# Shaping a helical minibinder against a response regulator

How does a small protein cover a greasy patch of surface while also accommodating the charged and polar groups around it? That is the problem posed by this site on a response regulator from Anaerolineales, where exposed aliphatic and aromatic side chains lie among aspartates, glutamates and a few basic residues.

Target sequence: MSLNTQSTILIVEDDPVIRGIIELNLVDEGYDVLSAEDGLEGVRAATEKQPGIILMDMRLPNITGWEATRRLKARRETSSIPIIALTAQSTSKDLRRCFDAGCDAFMTKPIQFAQLFTKIEMLLNRSANLIE

Starting binder, 85 residues: DKEFSKEERKRIRKFLERVQELIYELKEELENSGNKEEIAELAKEIRKEFLKFAEEMKEKRTPEIDKILSEFNEYIKKLEELLKQ

Every structure and every outcome described here is computed, and none is measured. Each trial alters the baseline, meaning the best design so far, and every swap is made in the binder.

1. Is Arg13→Glu harmful or helpful? Very harmful, according to the prediction. In helix 1 of the baseline, Arg13 forms salt bridges with target Asp28 and Glu29, hydrogen-bonds to Asn25 and lies against Phe113 and Phe117. The variant cannot be placed reliably on the target. A reasonable inference is that the two target acids repel the new carboxylate. The starting design remains the baseline.

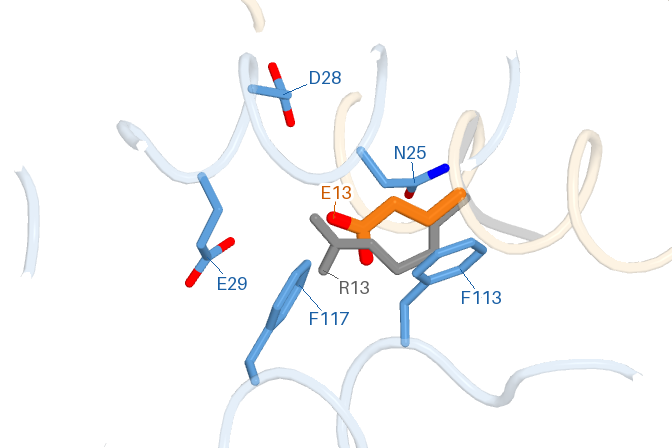
Arg13→Glu, laid onto the earlier pose, near target Asn25, Asp28, Glu29, Phe113 and Phe117, with the old side chain gray, the new one orange and target residues blue. Each close-up shows one of several predicted models, with close polar atoms joined by dashes; the description keeps to bonds found in a majority of the models.

2. Is Glu21→Trp/Ile23→Met a neutral change as far as binding goes? No, it is predicted to be severely detrimental. On helix 1, Glu21 rests on target Pro110, while Ile23 covers target Val17 and Ile18. No convincing complex emerges after the swaps. The bulky indole may not fit, or methionine may fill the branched isoleucine's space poorly, but the trial cannot separate these possibilities. Neither swap is kept.

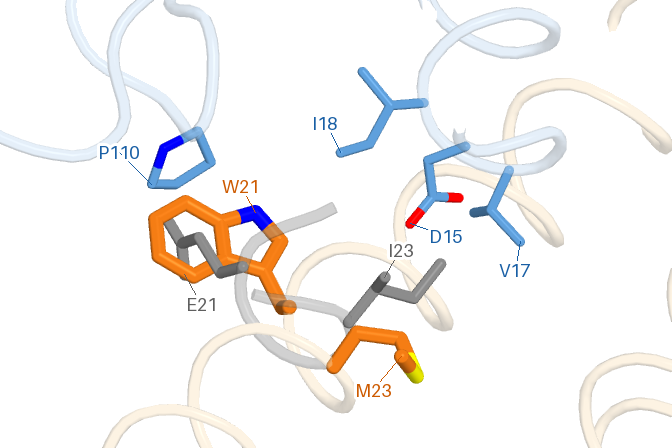
Glu21→Trp/Ile23→Met beside target Asp15, Val17, Ile18 and Pro110.

3. Is Leu16→Tyr/Lys27→Tyr likely to harm binding? Yes, the modelled loss is large. Leu16 in helix 1 sits against target Ile21 and Leu24, and Lys27, further along, pairs with target Asp15. With two tyrosines, the binder's position becomes uncertain. Crowding at position 16 and removal of the charge at 27 are both plausible causes, and the pair is discarded.

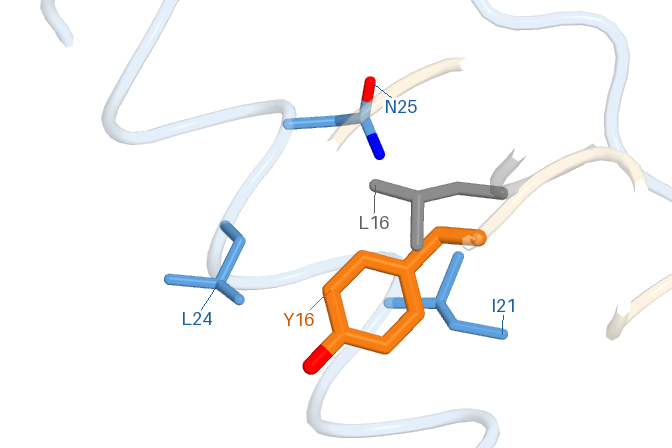
Leu16→Tyr beside target Ile21, Leu24 and Asn25.

4. Does Phe4→Asn/Glu71→Asp hurt or help? It is predicted to hurt. Phe4, in a loop, grazes target Asp28, and Glu71 in helix 3 leans on target Pro16 and Val17. Neither replacement holds a steady contact. Elsewhere, binder Arg13, Ile23 and Lys67 lose target Phe113, Val17 and Glu23, respectively. This suggests a wider shift of the interface that cannot be assigned to either swap alone. The baseline stands.

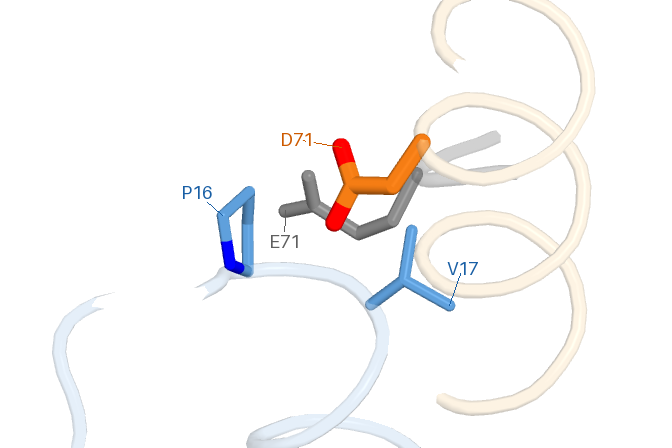
Glu71→Asp near target Pro16 and Val17.

5. Is Tyr24→Met neutral for binding? No, the computed result is far worse. The ring of Tyr24 in helix 1 spans target Ile18, Lys109 and Pro110, and the methionine variant has no dependable bound arrangement. A slender, flexible chain perhaps supports this patch less well than a broader group does. Tyrosine stays.

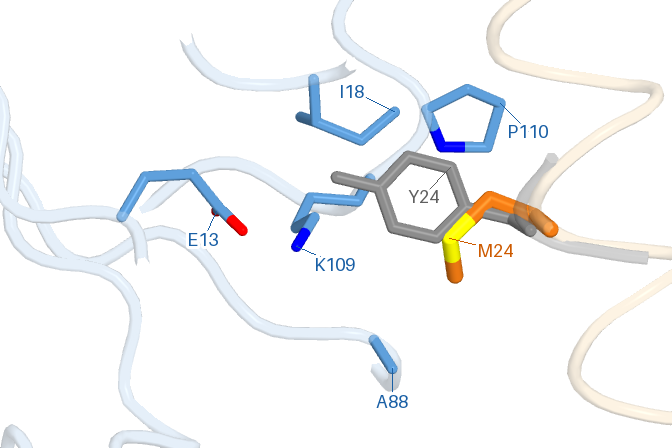
Tyr24→Met with target Glu13, Ile18, Ala88, Lys109 and Pro110.

6. Is Leu16→Ser likely to be harmful? No, it is predicted to be beneficial. Leucine's nonpolar contacts with target Ile21 and Leu24 give way to a hydrogen bond from serine to target Asn25 and a contact with Phe113. Binder Ile12 now reaches target Leu24 and binder Gln20 reaches target Ile21, although binder Glu17 and Glu21 lose their hold on target Phe113 and Pro110. The small hydroxyl side chain probably satisfies the asparagine while letting its neighbours cover the vacated surface. This design becomes the baseline.

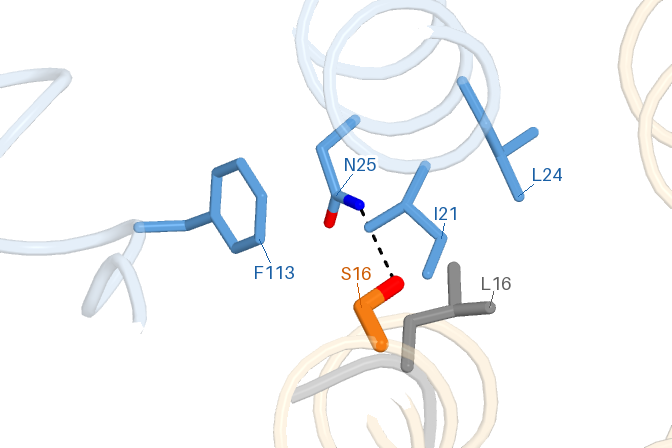
Leu16→Ser among target Ile21, Leu24, Asn25 and Phe113.

7. Is Glu31→Arg/Phe53→Asn/Phe72→Met harmful or helpful? Harmful, by the prediction. Phe53 in helix 2 covers target Leu24, which asparagine fails to do, and Arg31 in helix 1 gives up glutamate's faint contact with target Arg59. Met72 in helix 3 actually gains contact, reaching target Val17, Gly20 and Leu24. Losing the ring at position 53 may outweigh that gain, but no swap is tested alone. All three are dropped.

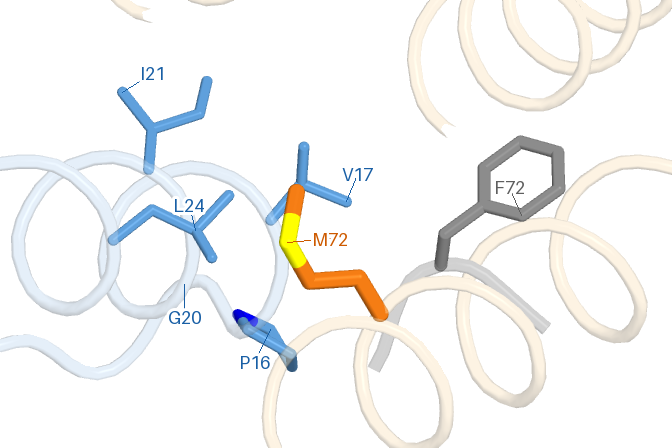
Phe72→Met, with the old binder laid onto the new pose, near target Pro16, Val17, Gly20, Ile21 and Leu24.

8. Does Arg9→Ala/Glu31→Gly/Phe50→Lys leave binding unchanged? No, predicted binding suffers. Arg9 in helix 1 forms a salt bridge with target Asp28, which alanine only brushes. Lys50 in helix 2 loses phenylalanine's contact with target Val17, and Gly31 has no steady partner. Binder Arg13 also loses its salt bridges, although binder Lys2 picks up target Glu29. Both charge pairing and nonpolar cover change, so the cause remains open. The baseline is retained.

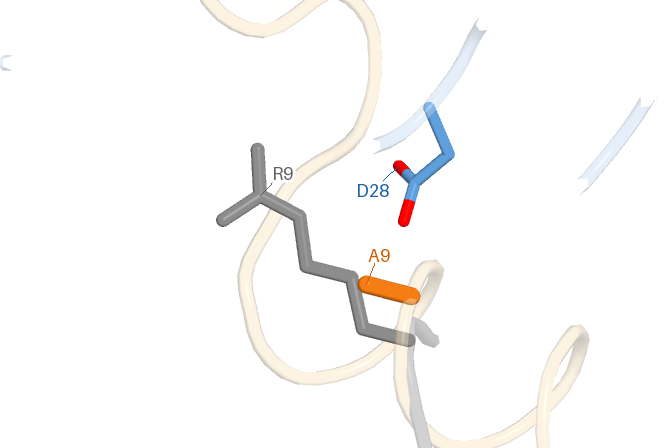
Arg9→Ala beside target Asp28.

9. Is Phe50→Leu likely to harm binding? Yes, it is expected to weaken it. Leucine is still hydrophobic, but it no longer touches target Val17 steadily from helix 2. New contacts from binder Glu17 to the backbone of target Phe113, and from binder Phe72 to target Ile21, do not make up the difference. The ring's reach seems useful in this baseline, and Phe50 stays.

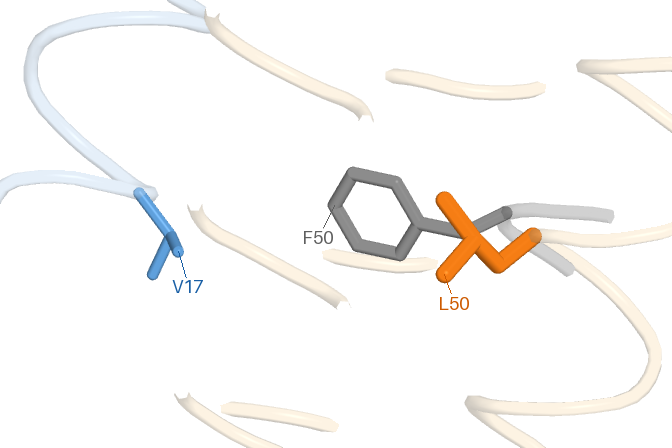
Phe50→Leu near target Val17.

10. Does Glu31→Phe help or hurt? Neither, as modelled. Glu31, toward the end of helix 1, only skims target Arg59, and phenylalanine finds no lasting contact. The position appears to be peripheral, with little to gain or lose. The swap is not adopted.

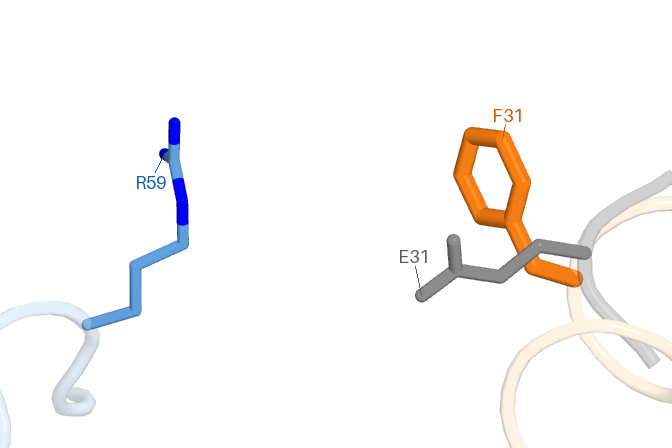
Glu31→Phe near target Arg59.

11. Is Asp1→Ser/Ile68→Leu a neutral change? No, it is predicted to be beneficial. Ile68 in helix 3 lies over target Gly20 and Ile21, and leucine keeps both while adding Val17. Binder Glu21 also regains target Pro110. Glycine leaves an open spot on the target helix, which leucine, branching further from its backbone, may fill better. Position 1 has no steady contact before or after, though its contribution cannot be excluded. Both swaps enter the baseline.

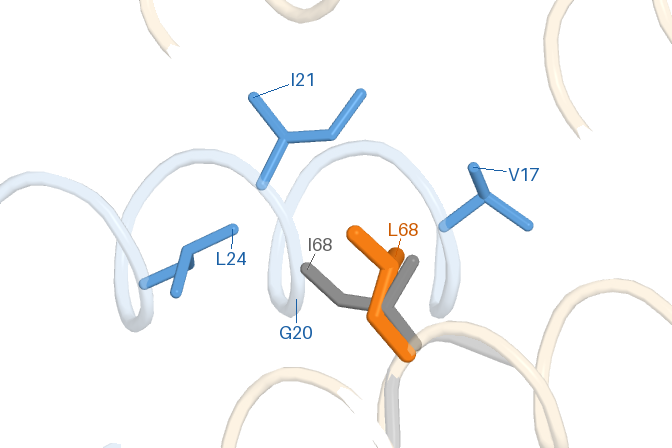
Ile68→Leu against target Val17, Gly20, Ile21 and Leu24.

12. Is Arg13→Trp/Glu64→Met likely to be harmful? No, the prediction is about neutral. Trp13 gives up the salt bridges to target Asp28 and Glu29, but still hydrogen-bonds to Asn25 and lies against Ala114 and Phe117. In helix 3, Met64 keeps target Leu24 and Val27 and adds Glu23. Binder Lys2 pairs with target Glu29. These contacts may offset the lost bridges, but with no clear gain the baseline stays.

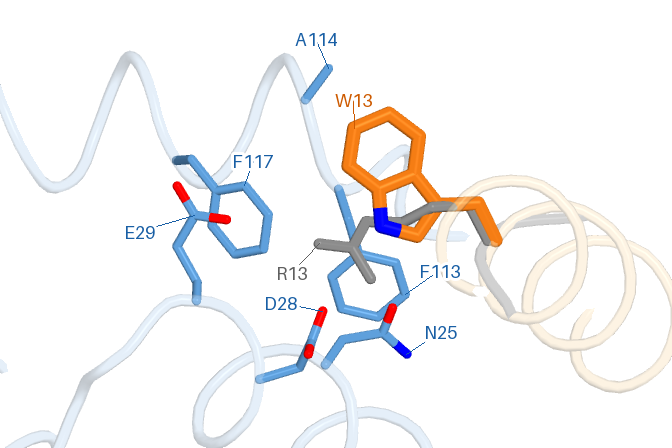
Arg13→Trp among target Asn25, Asp28, Glu29, Phe113, Ala114 and Phe117.

13. Is Tyr24→Leu/Phe72→Val harmful or helpful? Neither, in the computed comparison. Binder Leu24 retains target Lys109 and Pro110 but lets go of Ile18, while Val72 settles against target Val17, which phenylalanine hardly reaches. Set beside trial 5, this suggests that a branched aliphatic chain can stand in for the ring, although the baseline and companion swap also differ. The pair is not carried forward.

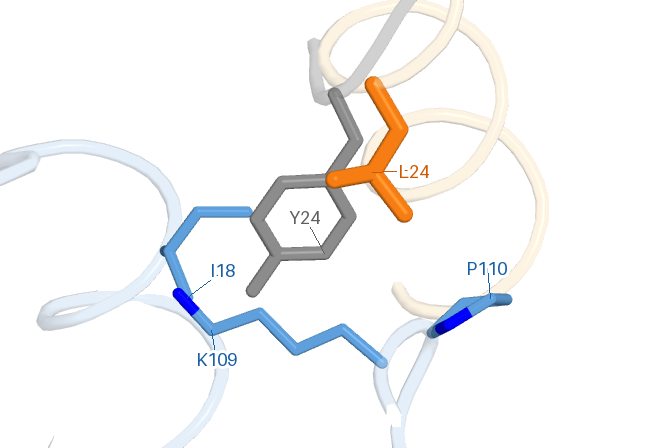
Tyr24→Leu beside target Ile18, Lys109 and Pro110.

14. Is Ile65→Val neutral as far as binding goes? Yes, it is predicted to be about neutral. Removing one carbon from this helix 3 residue reduces its contact with target Leu24 to a light touch, and binder Phe50 slips off target Val17. Other binder residues also cover that leucine, which may explain the tolerance. Isoleucine remains.

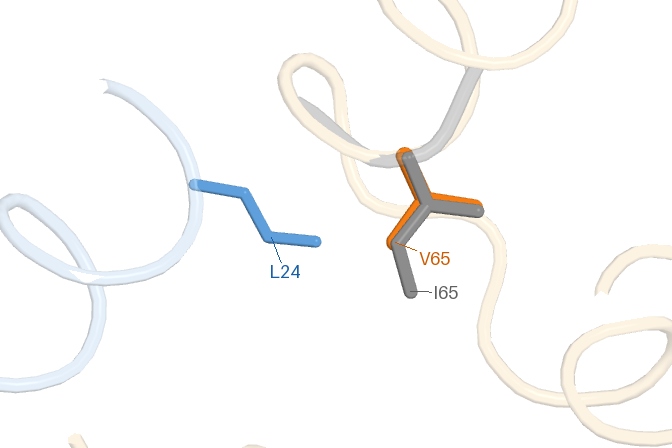
Ile65→Val beside target Leu24.

15. Is Arg13→Lys/Phe50→Met/Glu64→Ile likely to harm binding? No, little change is expected. Lys13 and Met50 lose their predecessors' steady target contacts, while Ile64 adds target Glu23 to Leu24 and Val27. Binder Lys2 pairs with target Glu29, and binder Phe15 and Ser16 reach target Ile21. Gains may balance losses, and lysine, unlike the glutamate of trial 1, keeps a positive charge near the target's acids. The baseline is unchanged.

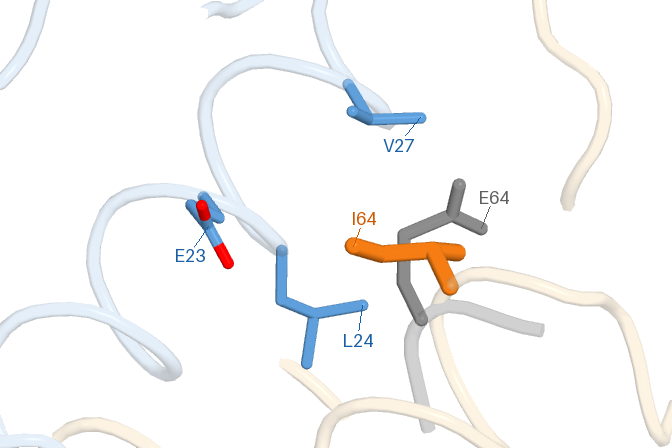
Glu64→Ile with target Glu23, Leu24 and Val27.

16. Does Glu3→Ile/Gln20→His/Tyr24→Leu hurt or help? It helps, the prediction indicates. In helix 1, His20 preserves glutamine's hydrogen bond to the backbone of target Ile111 and its contacts with Ile18, Ile21, Pro110 and Ile111, and adds Lys109. Binder Leu24 again holds target Lys109 and Pro110, while Ile3, in a loop, has no steady partner. Binder Ser16 gains target Ile21, and binder Glu17 regains target Phe113. Since Tyr24→Leu brings no gain in trial 13, the flat, hydrogen-bonding imidazole is a plausible contributor, though it is never tested alone. All three swaps join the baseline.

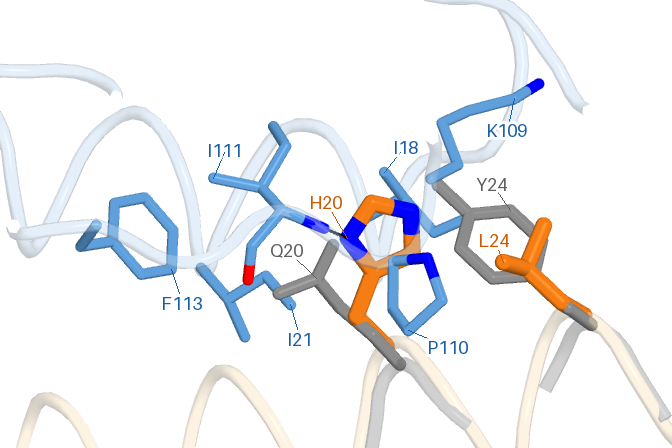
Gln20→His/Tyr24→Leu among target Ile18, Ile21, Lys109, Pro110, Ile111 and Phe113.

17. Is Ala43→Leu/Glu74→Asp a neutral change? Yes, as far as the prediction can tell. Position 43 in helix 2 and position 74 in helix 3 make no lasting target contact in either form, which probably explains the indifference. Neither swap is kept.

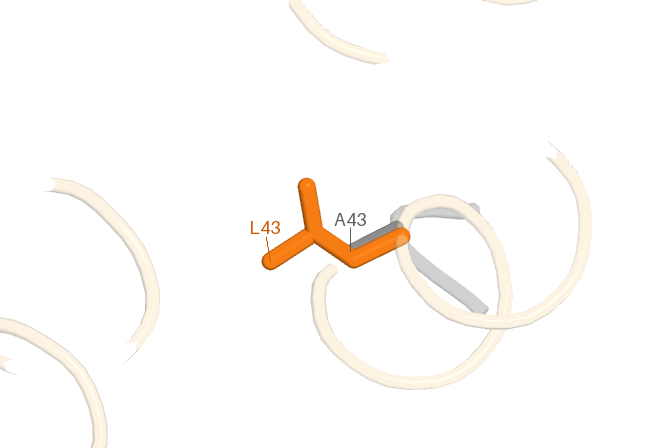
Ala43→Leu, with no target residue close enough to be drawn.

18. Is Glu71→Ala likely to be harmful? No, it is modelled as roughly neutral. In this baseline, Glu71 only brushes target Pro16, Val17 and Gly20, and alanine rests directly on Pro16. A methyl group seems sufficient beside the nonpolar proline ring. The baseline stands.

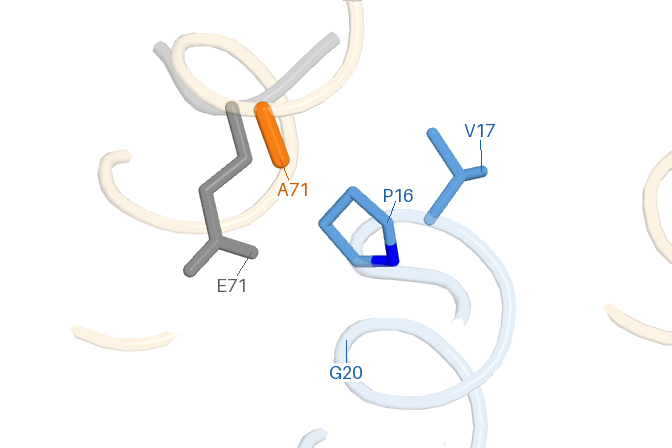
Glu71→Ala near target Pro16, Val17 and Gly20.

The best design overall comes from trial 16 and carries Asp1→Ser/Glu3→Ile/Leu16→Ser/Gln20→His/Tyr24→Leu/Ile68→Leu. It is predicted to bind far better than the starting design, and its interface is modelled with confidence.

Final sequence: SKIFSKEERKRIRKFSERVHELILELKEELENSGNKEEIAELAKEIRKEFLKFAEEMKEKRTPEIDKLLSEFNEYIKKLEELLKQ

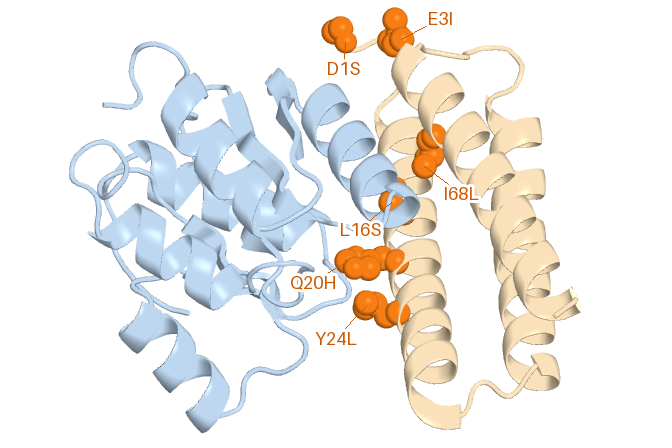
The whole final complex, with the target pale blue, the binder pale orange and the side chains that differ from the start as orange spheres.

The predictions favor a binder whose first helix combines close nonpolar packing with well-placed hydrogen bonds. The clearest single lesson is a small polar residue at position 16, facing target Asn25. At position 20 they favor a side chain such as histidine that lies along target Lys109 to Ile111 and bonds to the backbone there. Isoleucine at 23 covers target Val17 and Ile18, and leucine or tyrosine at 24 covers target Lys109 and Pro110. Arginines at 9 and 13 suit the region around target Asp28, Glu29 and Phe117, though position 13 accepts lysine or tryptophan alongside other swaps.

From the other helices, the predictions favor hydrophobic cover for the target stretch from Val17 to Val27, with phenylalanines at binder positions 50 and 53, leucine at 68 and a branched aliphatic residue at 65. They disfavor glutamate at 13, methionine at 24 and leucine at 50, each tested alone. With less certainty, because the swaps come in groups, they also argue against large rings at 16, 21 or 27, removal of the charge at 9, and polar replacements for the two helix 2 phenylalanines.